# Nanobody substitutions at the YafO interface

The target is the mRNA interferase YafO from Gammaproteobacteria.

Target sequence: MGVSVTVHKDVEFHEVAIVYAKLLEHWKRTALLPSVFGRDGQWEHNSRTLDSNIYKLHIRMPDEIPWEKYKPQIDRYSDNYLVYVQHWMDSKSFQVISIMSPKAHELAKTSFLTELERRAEEFHSI

Starting nanobody, numbered sequentially along the chain: QVQLQESGGGLVQPGGSLRLSCAASGTPYIILKMGWYRQAPGKERELVASIFLERLTKYAESVEGRFTISRDNVKNTLYLQMNSLKPEDTAMYYCRDEDSKSWGQGTQVTVSS

The two are predicted to dock like this:
């Protein structure tokens, strides 16, 4: 096993982040995709977030209707992101650094990506 | 395919306590959200409490402070601790898997002198 997922101290929606970090850990260990997890990707045109190993996972918040299990992960779009980082030295170590909700797409067009880079750098320094 | 089995109902005096249990089986997935509902005769079934995984809880106003929902993901079991019971809590109590929309068969709670 060996998968570990932590939560950054500055994360938004802290109680949700704690729960979703456990869910992310389970997904990485078992490959069983939770119905609140959707499309997983990166900001492919932003070299700084790419270099920082930052991923954006489309999510449904706990009060939202989850996706049907038959819906392929790549087709599960939302405007909420669970933002996580894979550690540069330990591929089984991850951290949830942000929950962007609501209107995650609009927030991603701001300097908030620089804040994500700062949080990721703190995790990578461990 | 999720099967739910409630237990722990019974007759109790006002001010008393009961602990309901619901055992879930029939799925390899973690059930994300579970809830307790109740239905009194002649009324619609209503949400009493819900829980997301082991931590994020919500309660109906009428039971907040008196009832506590919890779960054990290892045993795949949902609980409802009911304290300070009142006659208006009398109902059939149902466990629900919110992911699959599956219901248990219910357990009767009767609060009476």
């Amino acid at each position: 096993m060996g998968v570990s997922v932590t939560v950054h101290k500055d994360v938004e929606f802290h109680e949700v982040a704690i729960v979703y970090a456990k869910l992310l850990e389970h997904w990485k260990r078992t490959a069983l995709l939770p119905s609140v997890f959707g499309r997983d990707g990166q900001w492919e045109h932003n070299s700084r977030t790419l270099d920082s190993n930052i991923y954006k996972l489309h999510i449904r918040m706990p009060d939202e209707i989850p996706w049907e299990k038959y819906k392929p992960q790549i087709d599960r779009y939302s405007d909420n992101y669970l933002v996580y980082v894979q550690h540069w030295m330990d591929s089984k170590s991850f951290q949830v650094i942000s929950i962007m909700s609501p209107k995650a797409h609009e927030l991603a067009k701001t300097s908030f990506l620089t804040e994500l880079e700062r949080r990721a750098e703190e995790f990578h320094s461990i | 395919q999720v099967q739910l089995q409630e237990s722990g109902g019974g007759l109790v005096q006002p001010g008393g306590s009961l602990r309901l249990s619901c055992a879930a089986s029939g799925t390899p997935y973690i059930i994300l959200k579970m809830g307790w509902y109740r239905q009194a005769p002649g009324k619609e079934r209503e949400l009493v409490a819900s829980i997301f995984l082991e931590r994020l809880t919500k309660y109906a106003e009428s039971v907040e402070g008196r009832f506590t929902i919890s779960r054990d993901n290892v045993k795949n079991t949902l609980y409802l601790q009911m304290n300070s019971l009142k006659p208006e809590d009398t109902a059939m109590y149902y466990c629900r898997d919110e992911d699959s929309k599956s219901w248990g068969q219910g357990t009767q709670v009767t609060v009476s002198s």

All structures and binding effects described here are computed predictions, not experimental measurements.

## CDR2 and the target helix around V19

Step 1. R55K yields a binder predicted to grip the target about as firmly as the starting design, the initial baseline. In CDR2, R55 forms a salt bridge with target E15 and lies against target I18 and V19. Lysine keeps the positive charge but touches only V19, so the bridge appears dispensable here. R55 stays.

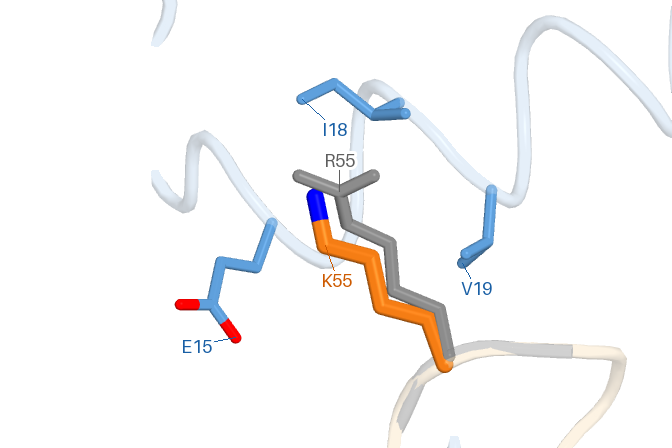
R55K beside target E15, I18 and V19, with the old side chain in gray, the new one in orange and target residues in blue. Throughout, dashed lines are the polar contacts of just the one model drawn; the discussion ignores those that don't recur across predictions.

Step 2. The computed effect of Y29H/L56R on binding is unfavorable. In the baseline, Y29 of CDR1 rests on target L32, and L56 of CDR2 meets target E15, V16, V19 and P62. The variant cannot be placed reliably on the target. Both substitutions make largely nonpolar contacts more polar, and either could be responsible.

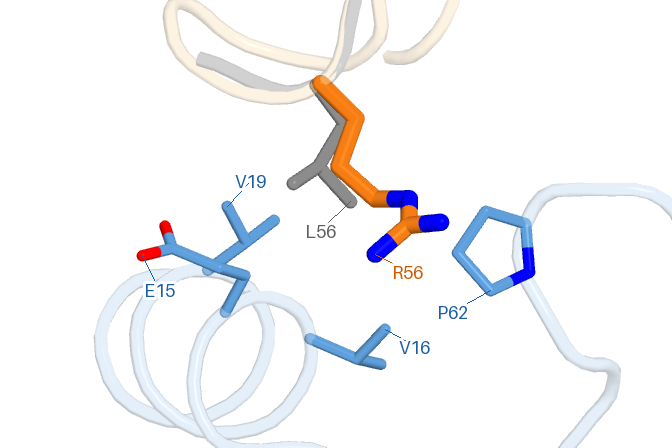
L56R, overlaid on the baseline pose, with target E15, V16, V19 and P62.

Step 3. According to the structural model, L53V increases binding to the target. This CDR2 position touches target V19 and L23 before and after, while binder P28 gains a contact with target L32. The shorter side chain may let the neighboring loops settle closer without giving up hydrophobic packing. L53V enters the baseline.

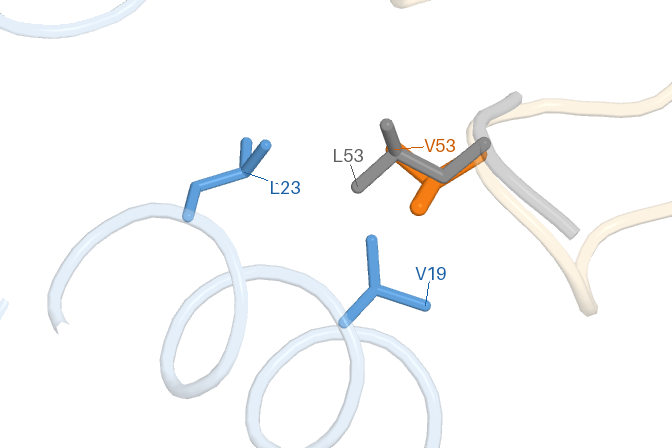
L53V with target V19 and L23.

Step 4. The F52H variant shows greatly reduced predicted binding. F52, in CDR2, sits among target V19, Y20 and P62, whereas the histidine variant has no dependable binding geometry. A smaller, polar ring is probably a poor match for this hydrophobic patch.

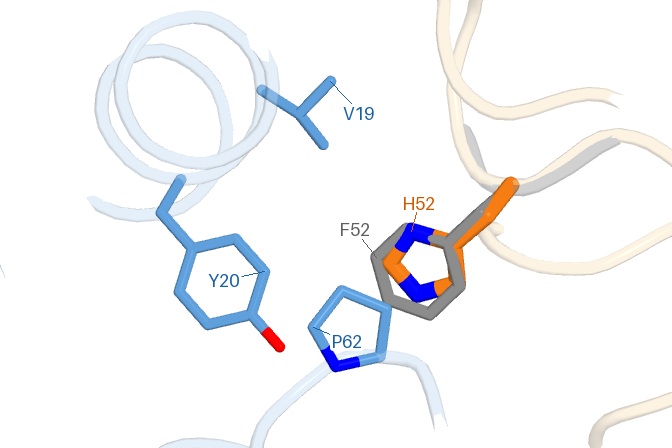
F52H, overlaid on the baseline pose, with target V19, Y20 and P62.

## The CDR loops around target K22, L23 and V36

Step 5. Under E98M, the interface is expected to become neither stronger nor weaker. Neither glutamate nor methionine at this CDR3 position keeps in steady touch with the target, which may be why removing the charge matters so little. The baseline is unchanged.

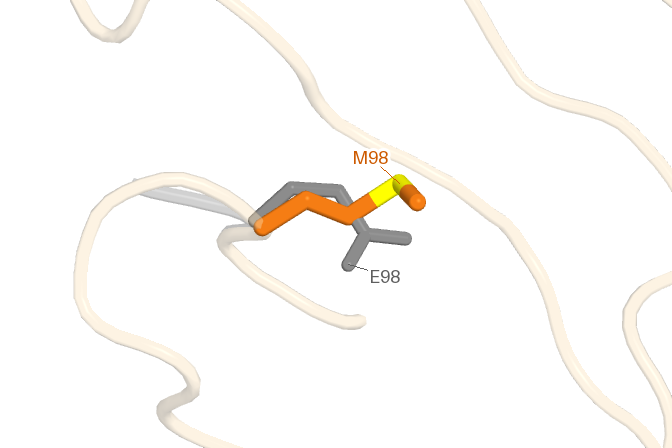
E98M, with no target residue near enough to draw.

Step 6. It would seem that V53I leaves predicted affinity lower. Isoleucine meets target V19 and L23 just as valine does, so the contacts alone do not explain the loss. Valine does better than both leucine and isoleucine, which suggests that its small size matters more than its branching near the backbone.

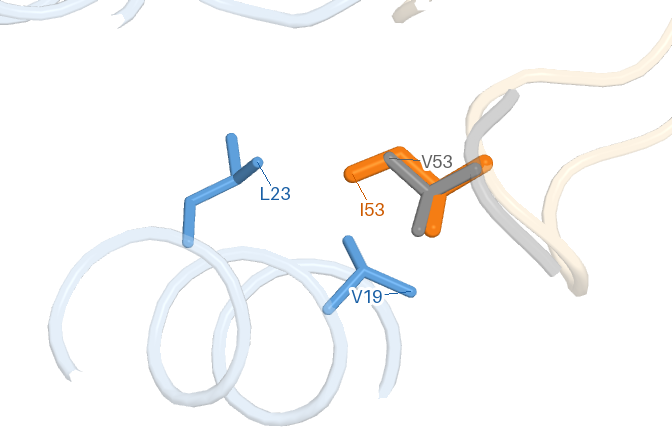
V53I with target V19 and L23.

Step 7. L32W yields a binder modelled to hold the target far less firmly than the baseline. Binder L32, in CDR1, nestles against target L23 and V36. With tryptophan there, no credible arrangement of the complex emerges, perhaps because the rigid double ring needs more room than the site offers.

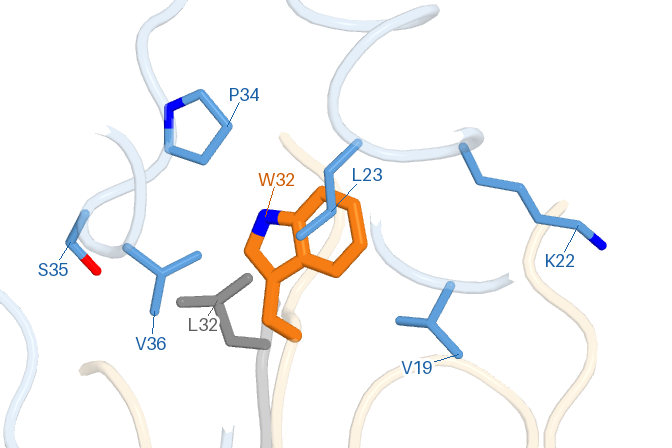
L32W, overlaid on the baseline pose, with target V19, K22, L23, P34, S35 and V36.

Step 8. The predicted effect of E54Y/R55P on binding is strongly unfavorable. In the baseline CDR2, E54 lies against target K22 and pairs with its charge, while R55 bridges to target E15 and touches I18 and V19. The variant's placement is uncertain. Both charges disappear and proline may distort the loop, but these effects cannot be separated.

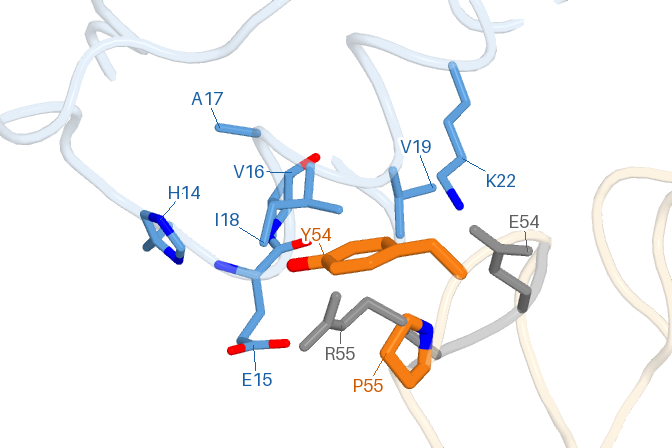
E54Y/R55P, overlaid on the baseline pose, with target H14 through V19 and K22.

Step 9. In the model, L32T sharply decreases binding. The baseline leucine contacts target L23 and V36, but the threonine variant gives no trustworthy complex to compare. Threonine is shorter and carries a hydroxyl, so it probably covers these nonpolar residues poorly. Taken with L32W, this suggests a need for a medium-sized hydrophobic side chain.

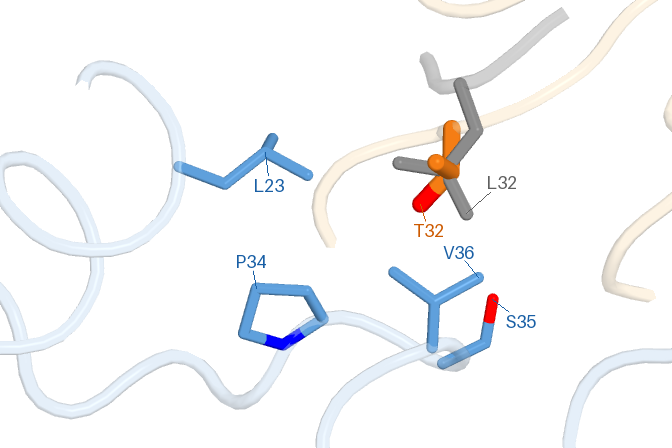
L32T with target L23, P34, S35 and V36.

Step 10. The F52Y/L56I variant shows much weaker computed binding. Baseline F52 touches target V19, Y20 and P62, and L56 touches target E15, V16 and P62. How the variant would sit is unresolved. Burying a tyrosine hydroxyl could be costly, as could moving the branch point at position 56, and the pair does not reveal which matters.

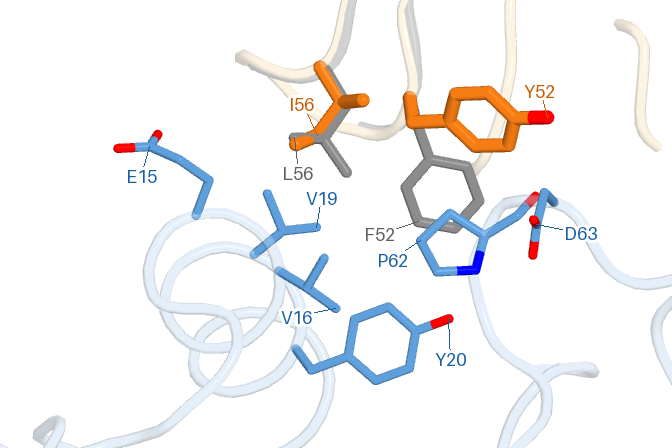
F52Y/L56I, overlaid on the baseline pose, with target E15, V16, V19, Y20, P62 and D63.

Step 11. With E98M/D99E, the interface is predicted to become stronger. In CDR3, position 98 still has no lasting contact, but E99 forms a hydrogen bond to target S35, where D99 had no steady partner. Glutamate's extra methylene plausibly supplies the reach. Since E98M alone is neutral, D99E is the likely source of the gain. Both substitutions enter the baseline.

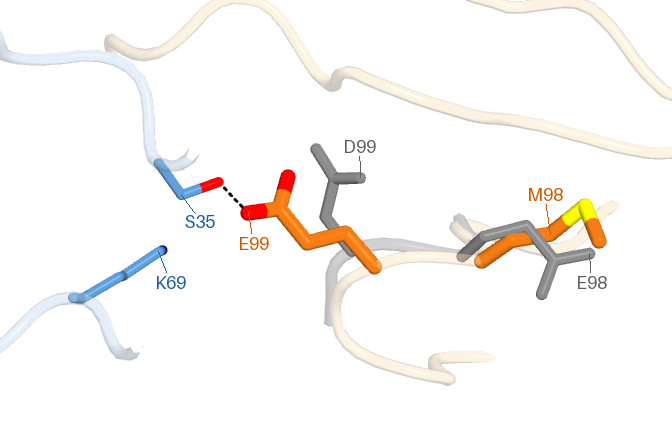
E98M/D99E with target S35 and K69.

Step 12. On this baseline, L32W appears to leave modelled affinity far lower. Binder L32 still lies against target L23 and V36, and the tryptophan variant again lacks a reliable placement. The new CDR3 hydrogen bond evidently does not make up for the presumed crowding.

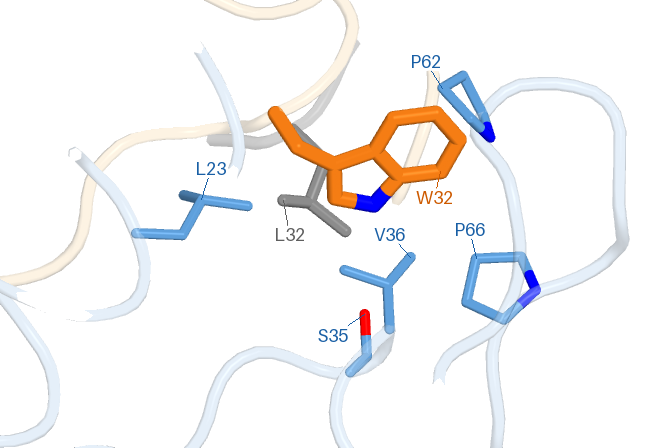
L32W, overlaid on the baseline pose, with target L23, S35, V36, P62 and P66.

Step 13. E54D yields a binder expected to grip the target more firmly than the baseline. Aspartate retains the salt bridge to target K22 but loses glutamate's packing against it, and binder R55 now lies near the similarly charged K22. Neither change is an obvious advantage, although a shorter acid might form the bridge with less loss of flexibility. E54D is carried forward.

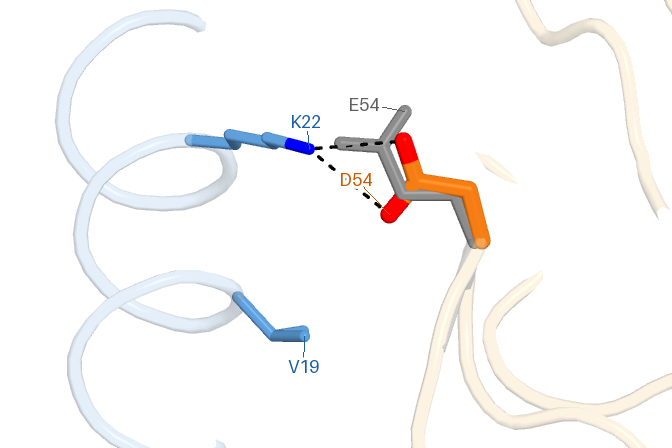
E54D with target V19 and K22.

## CDR1, CDR2 and the target loops around L32 and P62

Step 14. The computed effect of P28K/L32M on binding is favorable. The partners of these CDR1 positions stay the same: K28 rests on target L32, and binder M32 on target L23 and V36. Flexible methionine may fit more closely, or replacing proline may relax the loop, but neither substitution is tested alone. Both join the baseline.

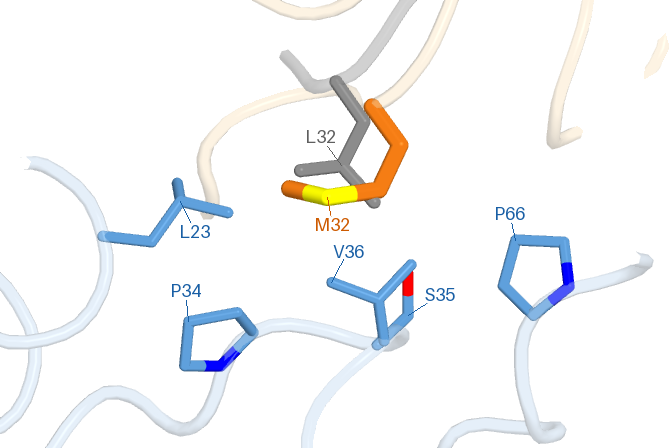
L32M with target L23, P34, S35, V36 and P66.

Step 15. According to the model, F52G greatly decreases binding. F52 now spans target V19, Y20, V36 and P62, while the glycine variant finds no well-defined position on the target. Deleting the side chain presumably leaves a hydrophobic gap and may also loosen CDR2.

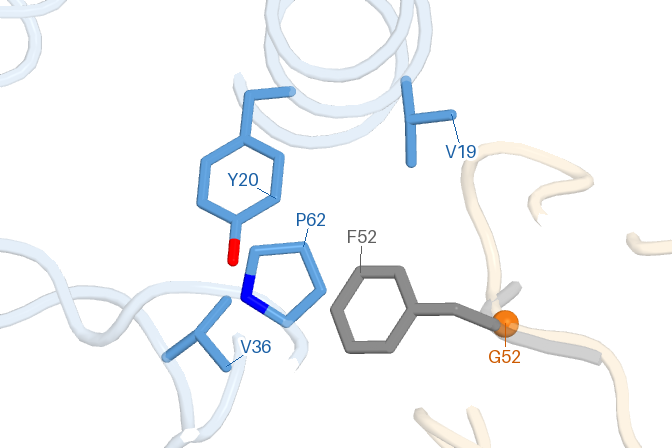
F52G, overlaid on the baseline pose, with target V19, Y20, V36 and P62.

Step 16. The Y29K/V53M variant shows sharply reduced predicted binding. Y29 lies against target L32 and K69, whereas K29 loses that packing and brings a positive charge close to K69. M53 still meets target V19 and L23, though it is longer than valine. New contacts from binder M32 to target S35 and binder F52 to target L23 do not compensate. Repulsion at 29 and bulk at 53 could both contribute.

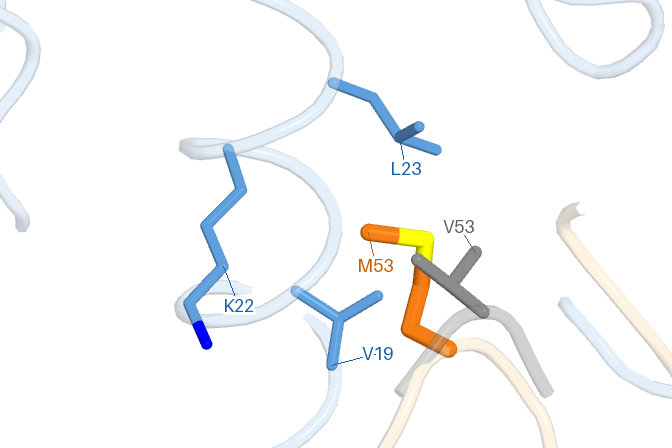
V53M with target V19, K22 and L23.

Step 17. Under T27I/L56F, the modelled interface becomes weaker. T27, in CDR1, only grazes target K69, and I27 has no consistent partner. F56 keeps leucine's contacts with target E15, V19 and P62 and adds V16. However, binder Y29 loses target L32, and the bridge from binder R55 to target E15 breaks. Either substitution may be displacing its neighbors.

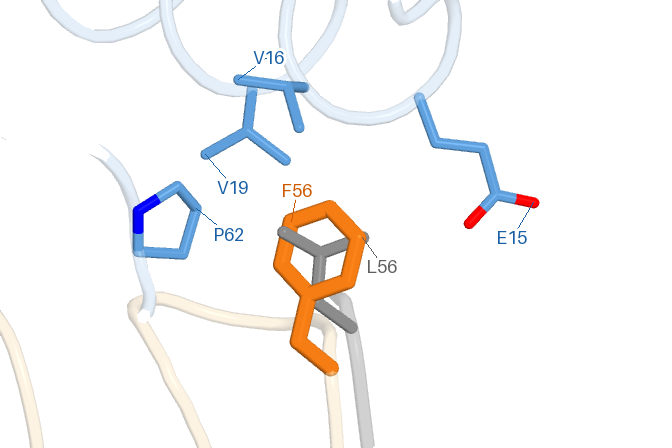
L56F with target E15, V16, V19 and P62.

Step 18. It would seem that F52V leaves computed affinity far lower. Where phenylalanine reaches target V19, Y20, V36 and P62, valine merely brushes V19. Added packing between binder D54 and target K22 does not offset this. Hydrophobicity alone appears insufficient at position 52 without the breadth of the ring.

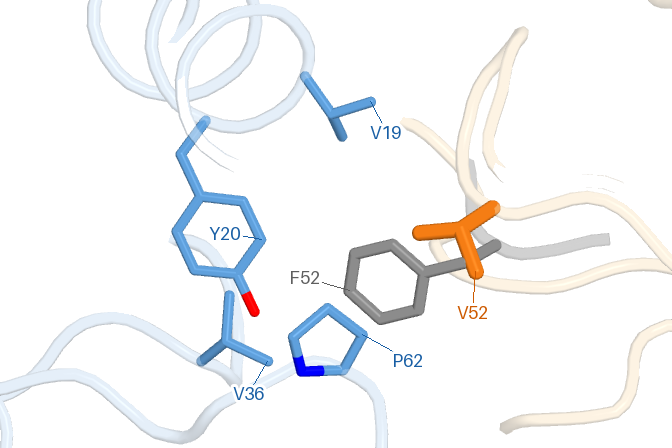
F52V with target V19, Y20, V36 and P62.

## The whole interface

The best design is the baseline set in step 14, carrying P28K/L32M/L53V/E54D/E98M/D99E. It is predicted to bind far better than the starting nanobody, and its interface is modelled with confidence.

Final sequence: QVQLQESGGGLVQPGGSLRLSCAASGTKYIIMKMGWYRQAPGKERELVASIFVDRLTKYAESVEGRFTISRDNVKNTLYLQMNSLKPEDTAMYYCRDMESKSWGQGTQVTVSS

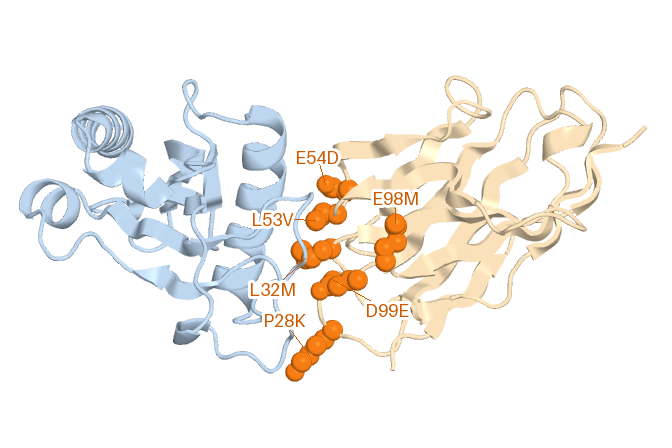
The final complex, with the target in pale blue, the binder in pale orange and side chains that differ from the start as orange spheres.

The predictions favor closely sized hydrophobic side chains over the target surface formed by V19, Y20, L23, V36 and P62. Binder position 52 does best with phenylalanine, as histidine, glycine and valine each cost a great deal. Position 53 favors compact valine over leucine or isoleucine. Position 32 suits leucine or methionine, with tryptophan apparently too bulky and threonine too small or polar. Y29 and L56 are worth keeping, although their replacements are tested only in pairs. Binder K28 rests on target L32, and I30, never varied, covers target L23 and H26.

Around this core, the predictions favor acids of suitable length: aspartate at binder position 54 for target K22, and glutamate at 99 for target S35, where it also touches target P66. Binder position 55 accepts arginine or lysine, and 98 accepts glutamate or methionine. The models argue against polar or poorly sized residues in the core. More tentatively, since the evidence comes from paired substitutions, they also argue against a positive charge at binder position 29 beside target K69, and against trading the charged pair at 54 and 55 for tyrosine and proline.